# Minibinder edits at the surface of a bacterial VOC domain-containing protein

The site on this bacterial VOC domain-containing protein posed a problem of mixed chemistry. Its strands and loops placed aliphatic and aromatic side chains among charged ones, so a 77-residue minibinder had to cover nonpolar surface without stranding polar groups away from water. All structures and binding effects described here were computed rather than measured.

Target sequence: MAVTRIVSDLSSSSLEAAQRFYTEVLGLEVVMDHGWIVTLASPTDPSSQISVMTHDAHAPVVPDVSVEVDDLDAAYEAAVQRGDTIVYPVTEEPWGVRRFFAADPDGHVINILSHRREQ

Starting binder sequence: RPLNLPFMSREEIAELLREEFGDLLESDEEAEAAADALHEIAQRLSFDPVPPDTERGRRSTREFIRRFLRRWVRRNR

A model of the two together, with the target as the first chain:
Amino acid sequence: MAVTRIVSDLSSSSLEAAQRFYTEVLGLEVVMDHGWIVTLASPTDPSSQISVMTHDAHAPVVPDVSVEVDDLDAAYEAAVQRGDTIVYPVTEEPWGVRRFFAADPDGHVINILSHRREQ
Amino acid sequence: RPLNLPFMSREEIAELLREEFGDLLESDEEAEAAADALHEIAQRLSFDPVPPDTERGRRSTREFIRRFLRRWVRRNR
Repeated sequence: MAVTRIVSDLSSSSLEAAQRFYTEVLGLEVVMDHGWIVTLASPTDPSSQISVMTHDAHAPVVPDVSVEVDDLDAAYEAAVQRGDTIVYPVTEEPWGVRRFFAADPDGHVINILSHRREQ
Repeated sequence: RPLNLPFMSREEIAELLREEFGDLLESDEEAEAAADALHEIAQRLSFDPVPPDTERGRRSTREFIRRFLRRWVRRNR
């Protein structure tokens, strides 16, 4: 099992203000805007990205970090074997990811996901 | 129709560029090359959590694609 991507998630009371900060101060560009979440990325390195959101569309909380893995079931089994708190159960979302949320030992909410392309 | 770039194939992106952005492109070969580049970028973007397709999301994605194409054309012509 390998981590393939880590993205910071920031909660925000004003996506417009946050978007202006990241575009004007850091030169990031909006690559996705769904009204409740905006993702901004570097024009020269798209892997350098951040998401800003007012709420999560389907989960009960906004996660602190999103981590893409290539084997979601292995990560889930490890969390369960450790006795970690599962904040949001393994769910196949309509936009093509499988994910769950777990709390780390300090209570940070980690969104652990895998992409399901073509299936 | 949905415009969720990370979940679109290269062929779907090429068709989108020909259908909706053809005024920025000079040929089918150029649309194919731009689609290859855009597809590579889309594979690097994280899209969780992502809601069902919305009008705001489609508009934002079109604006991004337009910015990408203008930069790409300037560099590749």

Edits always refer to the binder. Each variant was built on and compared with the best design so far, called the template, and its edits were carried forward only where stated.

## The binder's loops and third helix

Variant 1, p.Pro6Phe/p.Pro49Tyr, replaced two loop prolines whose contacts were unknown, since the starting design could not be placed reliably on the target. Computed binding went up, and this became the template. Phe6 lay against target Arg117. Tyr49 nestled among the target's Trp36, Ile37, Met53 and Trp95 and hydrogen-bonded to its Asp56, Arg99 and Asn111. A ring with a polar tip plausibly suited this mixed pocket, although neither edit was tested alone.

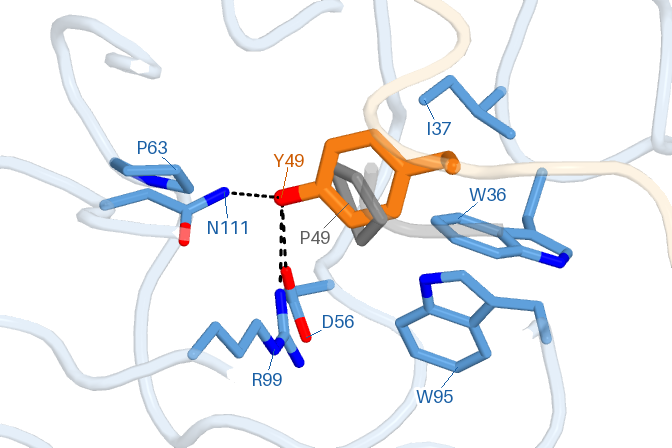
The p.Pro49Tyr edit near target Trp36, Ile37, Asp56 and Trp95, with the old side chain gray, the new one orange and target residues blue. The close-ups each come from a single predicted structure, whose polar contacts are dashed; the text counts only contacts that most of the models share.

Variant 2 carried p.Pro52Ala/p.Arg56Met. Pro52 had only grazed target His34, while Arg56, in the third helix, had lain along target Asp33 and Gly35 and formed a salt bridge with the aspartate. The modelled interaction got weaker. Ala52 had no lasting contact, and Met56 covered the same target loop without a charge, making the lost salt bridge a likely cause.

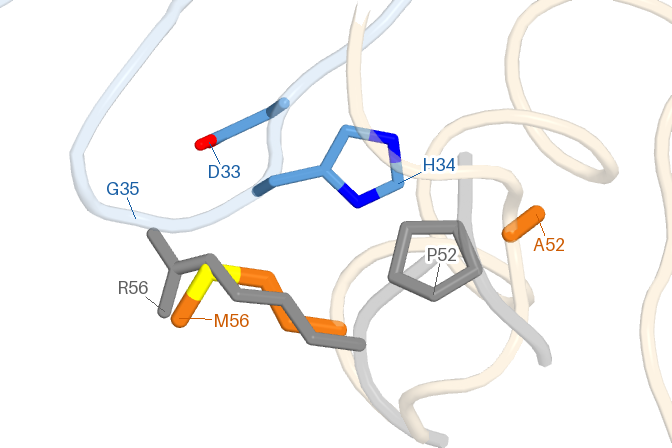
The p.Pro52Ala/p.Arg56Met edits beside target Asp33, His34 and Gly35.

In variant 3, p.Arg67Val/p.Arg71Ile replaced two helical arginines that both paired with target Glu29. Arg67 had also hydrogen-bonded to the backbone of target Val30, and Arg71 had touched target Pro43. The variant ranked far worse, with no dependable binding mode. Short hydrocarbon side chains could not pair with the glutamate, which probably left the helix unanchored.

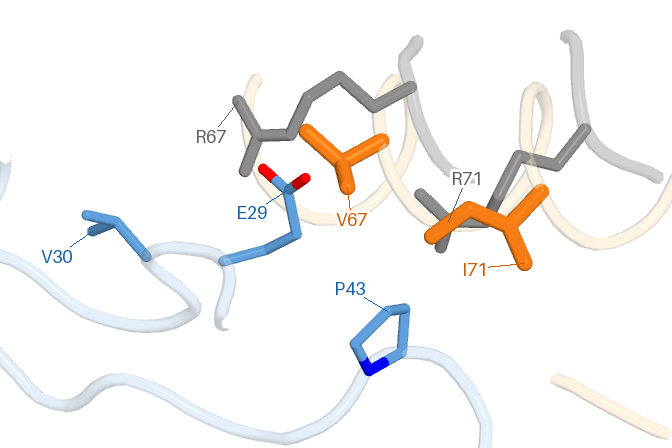
The p.Arg67Val/p.Arg71Ile edits with target Glu29, Val30 and Pro43.

Variant 4 introduced p.Asp48Leu/p.Ser60Lys. Asp48 had contacted target Leu113 and made a backbone hydrogen bond to target Trp95, and Ser60 had bonded to the backbone of target Asp33. Computed binding fell steeply, and the binder's position became uncertain. Lysine may have been too large for the serine's place, or leucine poorly matched to partly polar surroundings.

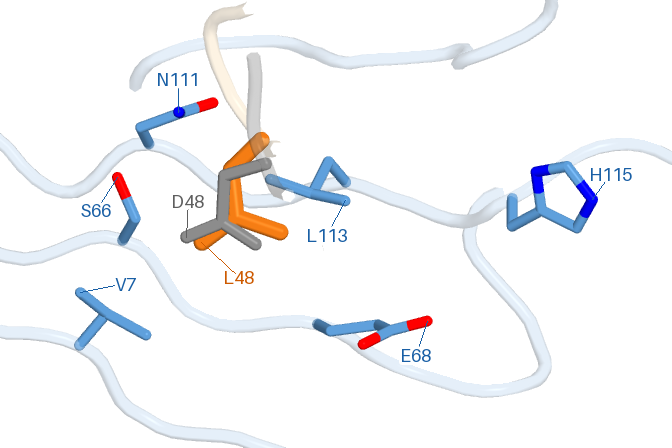
The p.Asp48Leu edit near target Ser66, Glu68, Leu113 and His115.

## The second helix and neighbouring contacts

Variant 5 combined p.Phe7Tyr/p.Arg44Gln. Phe7 had brushed target Glu118, and Arg44 had made a backbone hydrogen bond to target Arg5 and a salt bridge with target Asp45. The pair was expected to help and entered the template. Tyr7 hydrogen-bonded to target His115 and the backbone of target Gly96, while the backbone of Gln44 bonded to target Gln49. The added hydroxyl, or less positive charge near target Arg5, may have outweighed the lost salt bridge.

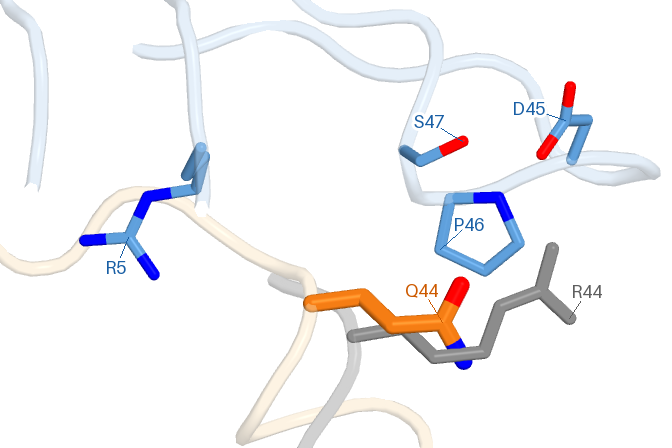
The p.Arg44Gln edit near target Arg5, Asp45 and Pro46.

Variant 6, p.Gln44Lys/p.Gly57Asp/p.Ser60Gly, altered that glutamine, a glycine lightly touching target Asp33 and His34, and the serine bonded to target Asp33. It ranked much worse, and no reliable complex emerged. Possible causes included an acid placed beside target Asp33, the missing serine hydroxyl and the restored charge at binder position 44.

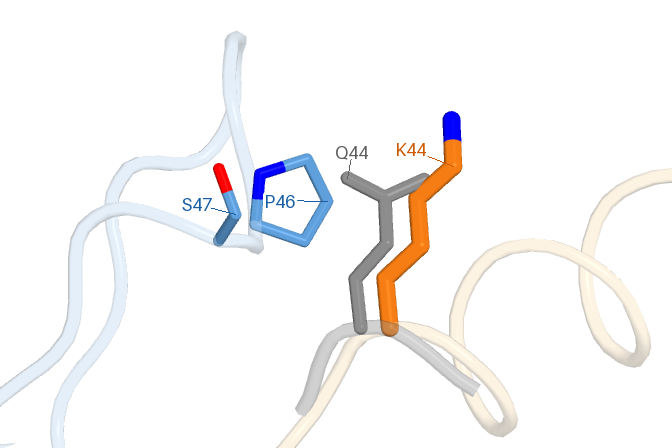
The p.Gln44Lys edit beside target Pro46 and Ser47.

Variant 7 carried p.Val50Leu/p.Ser60Asn. Val50 had skimmed target Met32, His34 and Trp95, and Ser60 had held its bond to the target backbone. Computed binding went down. Leu50 made fuller contact with target Met32 and Trp95, but Asn60 rested on target Asp33 without the hydrogen bond, suggesting that serine fitted this spot better.

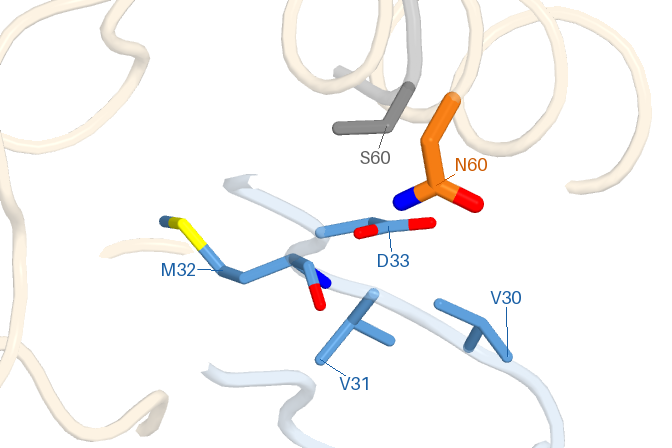
The p.Ser60Asn edit alongside target Val30 to Asp33.

In variant 8, p.Tyr49Lys/p.Val50Ile replaced the hydrogen-bonded pocket tyrosine and the loosely engaged valine. These edits were expected to hurt. Ile50 contacted target Met32 and His34, while Lys49 kept only target Ile37 and Met53 as partners. A flexible chain probably filled the pocket less well than a ring.

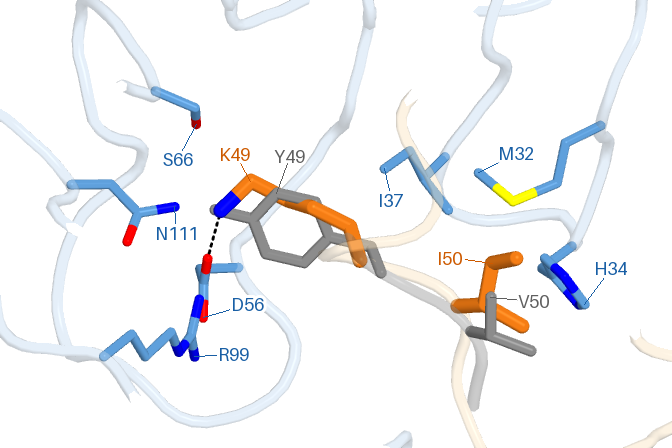
The p.Tyr49Lys/p.Val50Ile edits with target Met32, His34, Ile37 and Asp56.

Variant 9 was p.Ile41Tyr/p.Val50Leu/p.Thr54Asp. Ile41 had leaned on target Pro46, whereas Val50 and Thr54 had made only glancing contacts, both including target His34. The modelled interaction got stronger, giving a new template. Tyr41 spanned target Pro43 and Pro46 and bonded to the backbone of target Ser42. Leu50 met target Trp95, and Asp54 hydrogen-bonded to target His34. Aromatic rings pack well against proline, and these gains apparently outweighed small losses elsewhere, though no single edit could be credited.

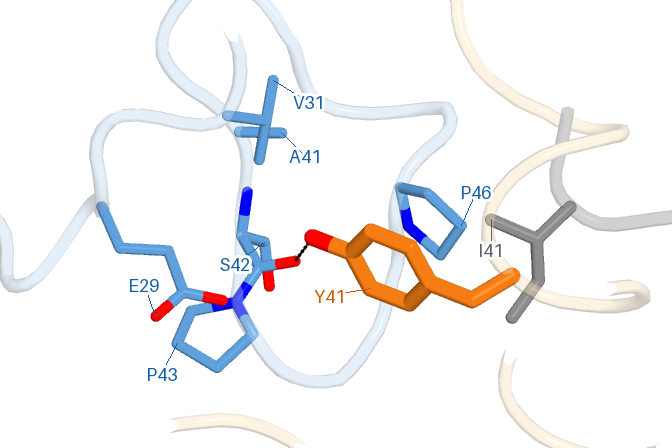
The p.Ile41Tyr edit near target Ser42, Pro43 and Pro46.

## The aromatic pocket and the target's Asp33 loop

Variant 10 introduced p.Leu45Ile/p.Tyr49Phe. Leu45 had sat against target Val31 and Pro46, and Tyr49 had hydrogen-bonded to target Asp56 and Arg99. Computed binding was essentially unchanged, and the template was retained. Ile45 kept the same partners. Phe49 lost the hydrogen bonds but contacted target Asp9, Ile37, Met53 and Pro63, suggesting that the ring mattered more than its hydroxyl.

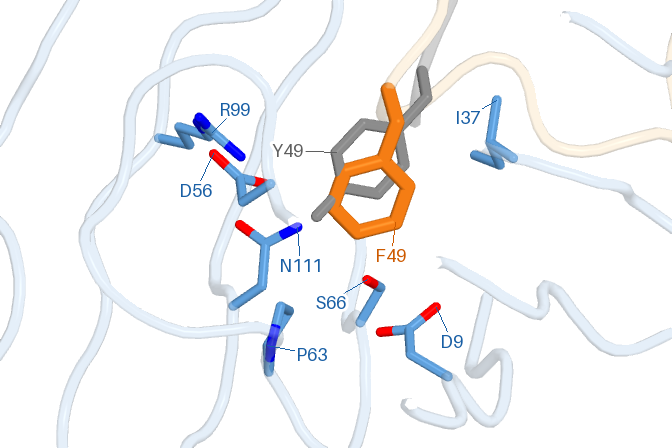
The p.Tyr49Phe edit among target Asp9, Ile37, Asp56 and Pro63.

Variant 11, p.Tyr49Arg/p.Arg56Leu, replaced both the pocket ring and the arginine paired with target Asp33. It ranked worse. Arg49 formed salt bridges with target Asp9 and Asp56 but came close to the like charge of target Arg99, and Leu56 touched target Asp33 without pairing with it. The new salt bridges seemingly did not repay these costs.

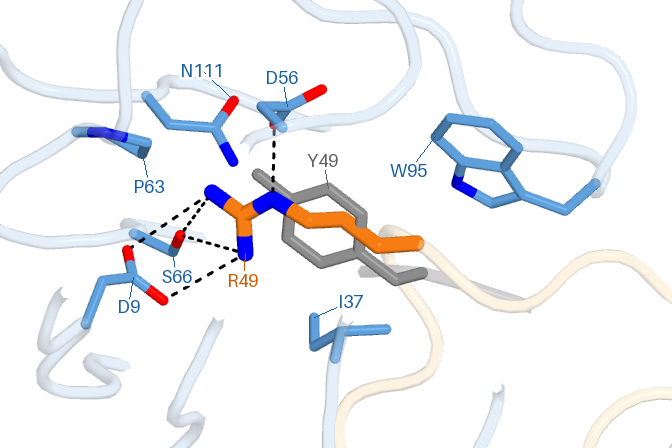
The p.Tyr49Arg edit among target Asp9, Asp56, Ser66 and Trp95.

Variant 12 carried p.Leu45Ile/p.Arg56Tyr, altering the leucine on target Val31 and Pro46 and the same salt-bridging arginine. Computed binding declined. Ile45 again preserved its contacts, and Tyr56 offered target Asp33 a neutral hydrogen bond. Because the isoleucine had appeared tolerated in variant 10, the lost charge was the likelier cause.

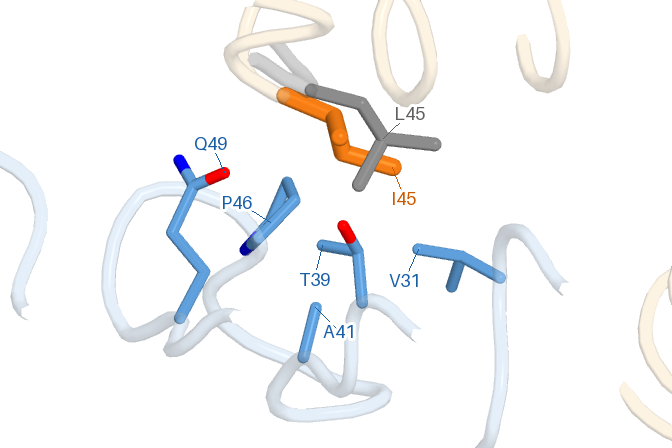
The p.Leu45Ile edit near target Val31 and Pro46.

In variant 13, p.Asp54Phe/p.Arg56Lys/p.Gly57Ala changed the aspartate bonded to target His34, the salt-bridging arginine and a glycine that now shared a backbone hydrogen bond with target Asp33. The modelled interaction weakened. Phe54 found no stable partner, and Lys56 and Ala57 only skirted the target loop. Positive charge alone did not preserve the salt bridge here, perhaps because the alanine methyl hindered close approach.

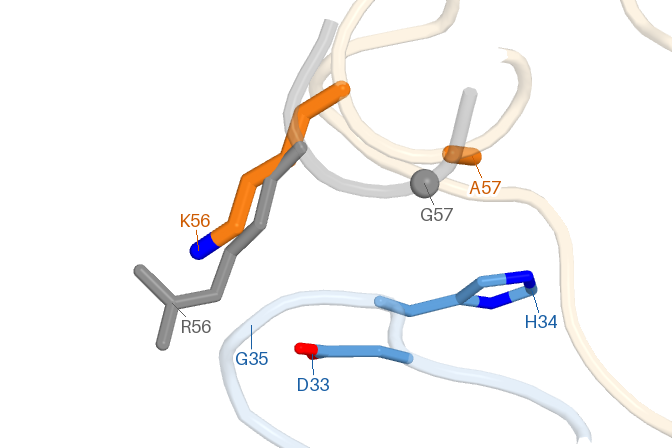
The p.Arg56Lys/p.Gly57Ala edits beside target Asp33, His34 and Gly35.

Variant 14, p.Leu50Tyr/p.Arg56Phe, put rings in place of the leucine on target Trp95 and the arginine on target Asp33. It was expected to hurt substantially. Tyr50 contacted target Met32 instead of the tryptophan, and Phe56 touched only target His34. Losing both original contacts plausibly explained the size of the drop.

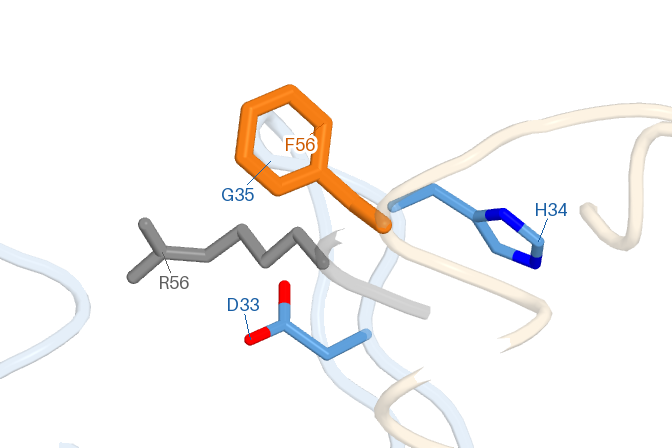
The p.Arg56Phe edit beside target Asp33, His34 and Gly35.

## The central loop and the helix leading into it

Variant 15 combined p.Ser46Gly/p.Asp48Gln/p.Pro51Glu. Ser46 had made a backbone hydrogen bond to target Gln49, Asp48 had sat close to the like-charged target Glu68, and Pro51 had rested on target Met32, His34 and Trp36. Computed binding rose sharply, and all three edits joined the template. Gly46 made little contact, but binder Leu45 gained a backbone bond to target Gln49. Gln48 kept the backbone bond to target Trp95 and added contact with target Val7. Glu51 hydrogen-bonded to target Trp36 and His58 and, through its backbone, to target His34. Relief of charge repulsion and the new bonds probably both contributed.

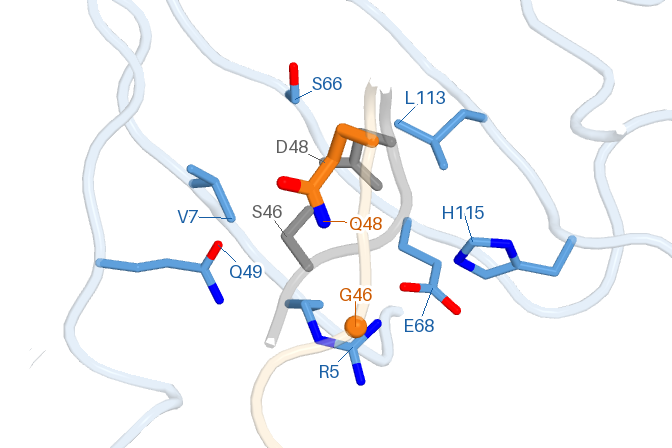
The p.Ser46Gly/p.Asp48Gln edits with target Arg5, Val7, Gln49, Glu68 and Leu113.

Variant 16, p.Tyr49Ile/p.Leu50Asp/p.Glu51Tyr, replaced the pocket ring, the leucine on target Trp95 and the newly bonded glutamate. The modelled interaction got far weaker. Ile49 and Asp50 scarcely reached target Trp95, and Tyr51 lay against it with none of the glutamate's bonds. Backbone bonds to target Arg5 and His115 also vanished, suggesting that the whole segment had shifted.

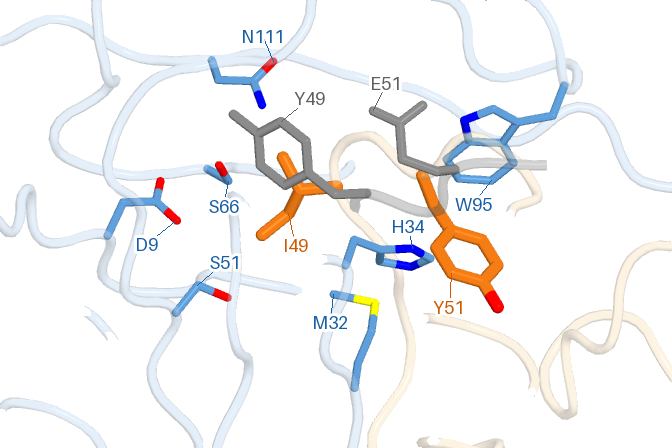
The p.Tyr49Ile/p.Glu51Tyr edits near target Met32, His34 and Trp95.

Variant 17 carried p.Tyr7Asn/p.Tyr41Arg. Tyr7 by then only brushed the target around Trp95 and His115, while Tyr41 covered target Pro43 and Pro46. The variant ranked worse. Asn7 had no persistent contact. Arg41 touched target Pro46 and bonded to the backbone of target Pro43, but probably covered the prolines less well than the ring had.

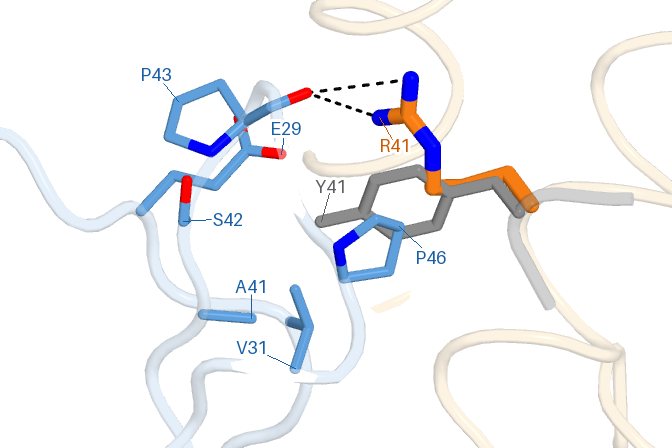
The p.Tyr41Arg edit near target Ser42, Pro43 and Pro46.

## What the predictions favor at this site

Variant 15 was the best design overall, ranking far above the start with a confidently modelled interface.

Final binder sequence: RPLNLFYMSREEIAELLREEFGDLLESDEEAEAAADALHEYAQQLGFQYLEPDDERGRRSTREFIRRFLRRWVRRNR

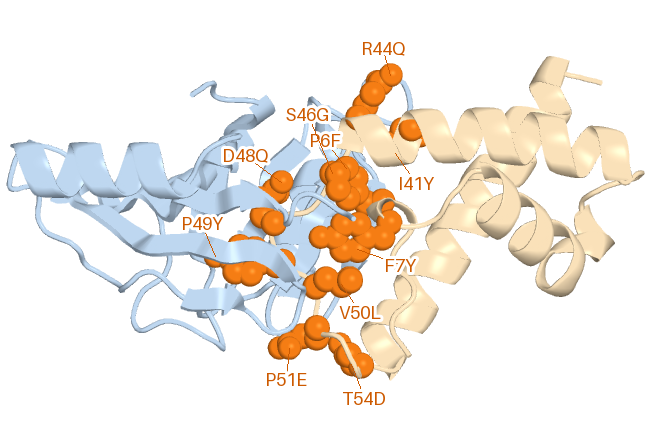
The final complex, with the target pale blue, the binder pale orange and side chains that differ from the start as orange spheres.

Since edits were made in groups, preferences at single positions remained inferences. In the binder's central loop, the predictions favored an aromatic ring, tyrosine or phenylalanine, at 49, neutral glutamine at 48 near target Glu68, and leucine at 50 against target Trp95. Hydrogen-bond acceptors suited positions 51 and 54, facing target His34, Trp36 and His58. The second helix was best served by tyrosine at 41 over the target prolines and a branched aliphatic residue at 45 against target Val31.

In the third helix, the predictions favored binder Arg56, Gly57 and Ser60 against target Asp33, and binder Arg67 and Arg71 against target Glu29. They argued against replacing those arginines, enlarging the small residues at 57 and 60, removing the ring at 49, or placing acids beside the target's carboxylates.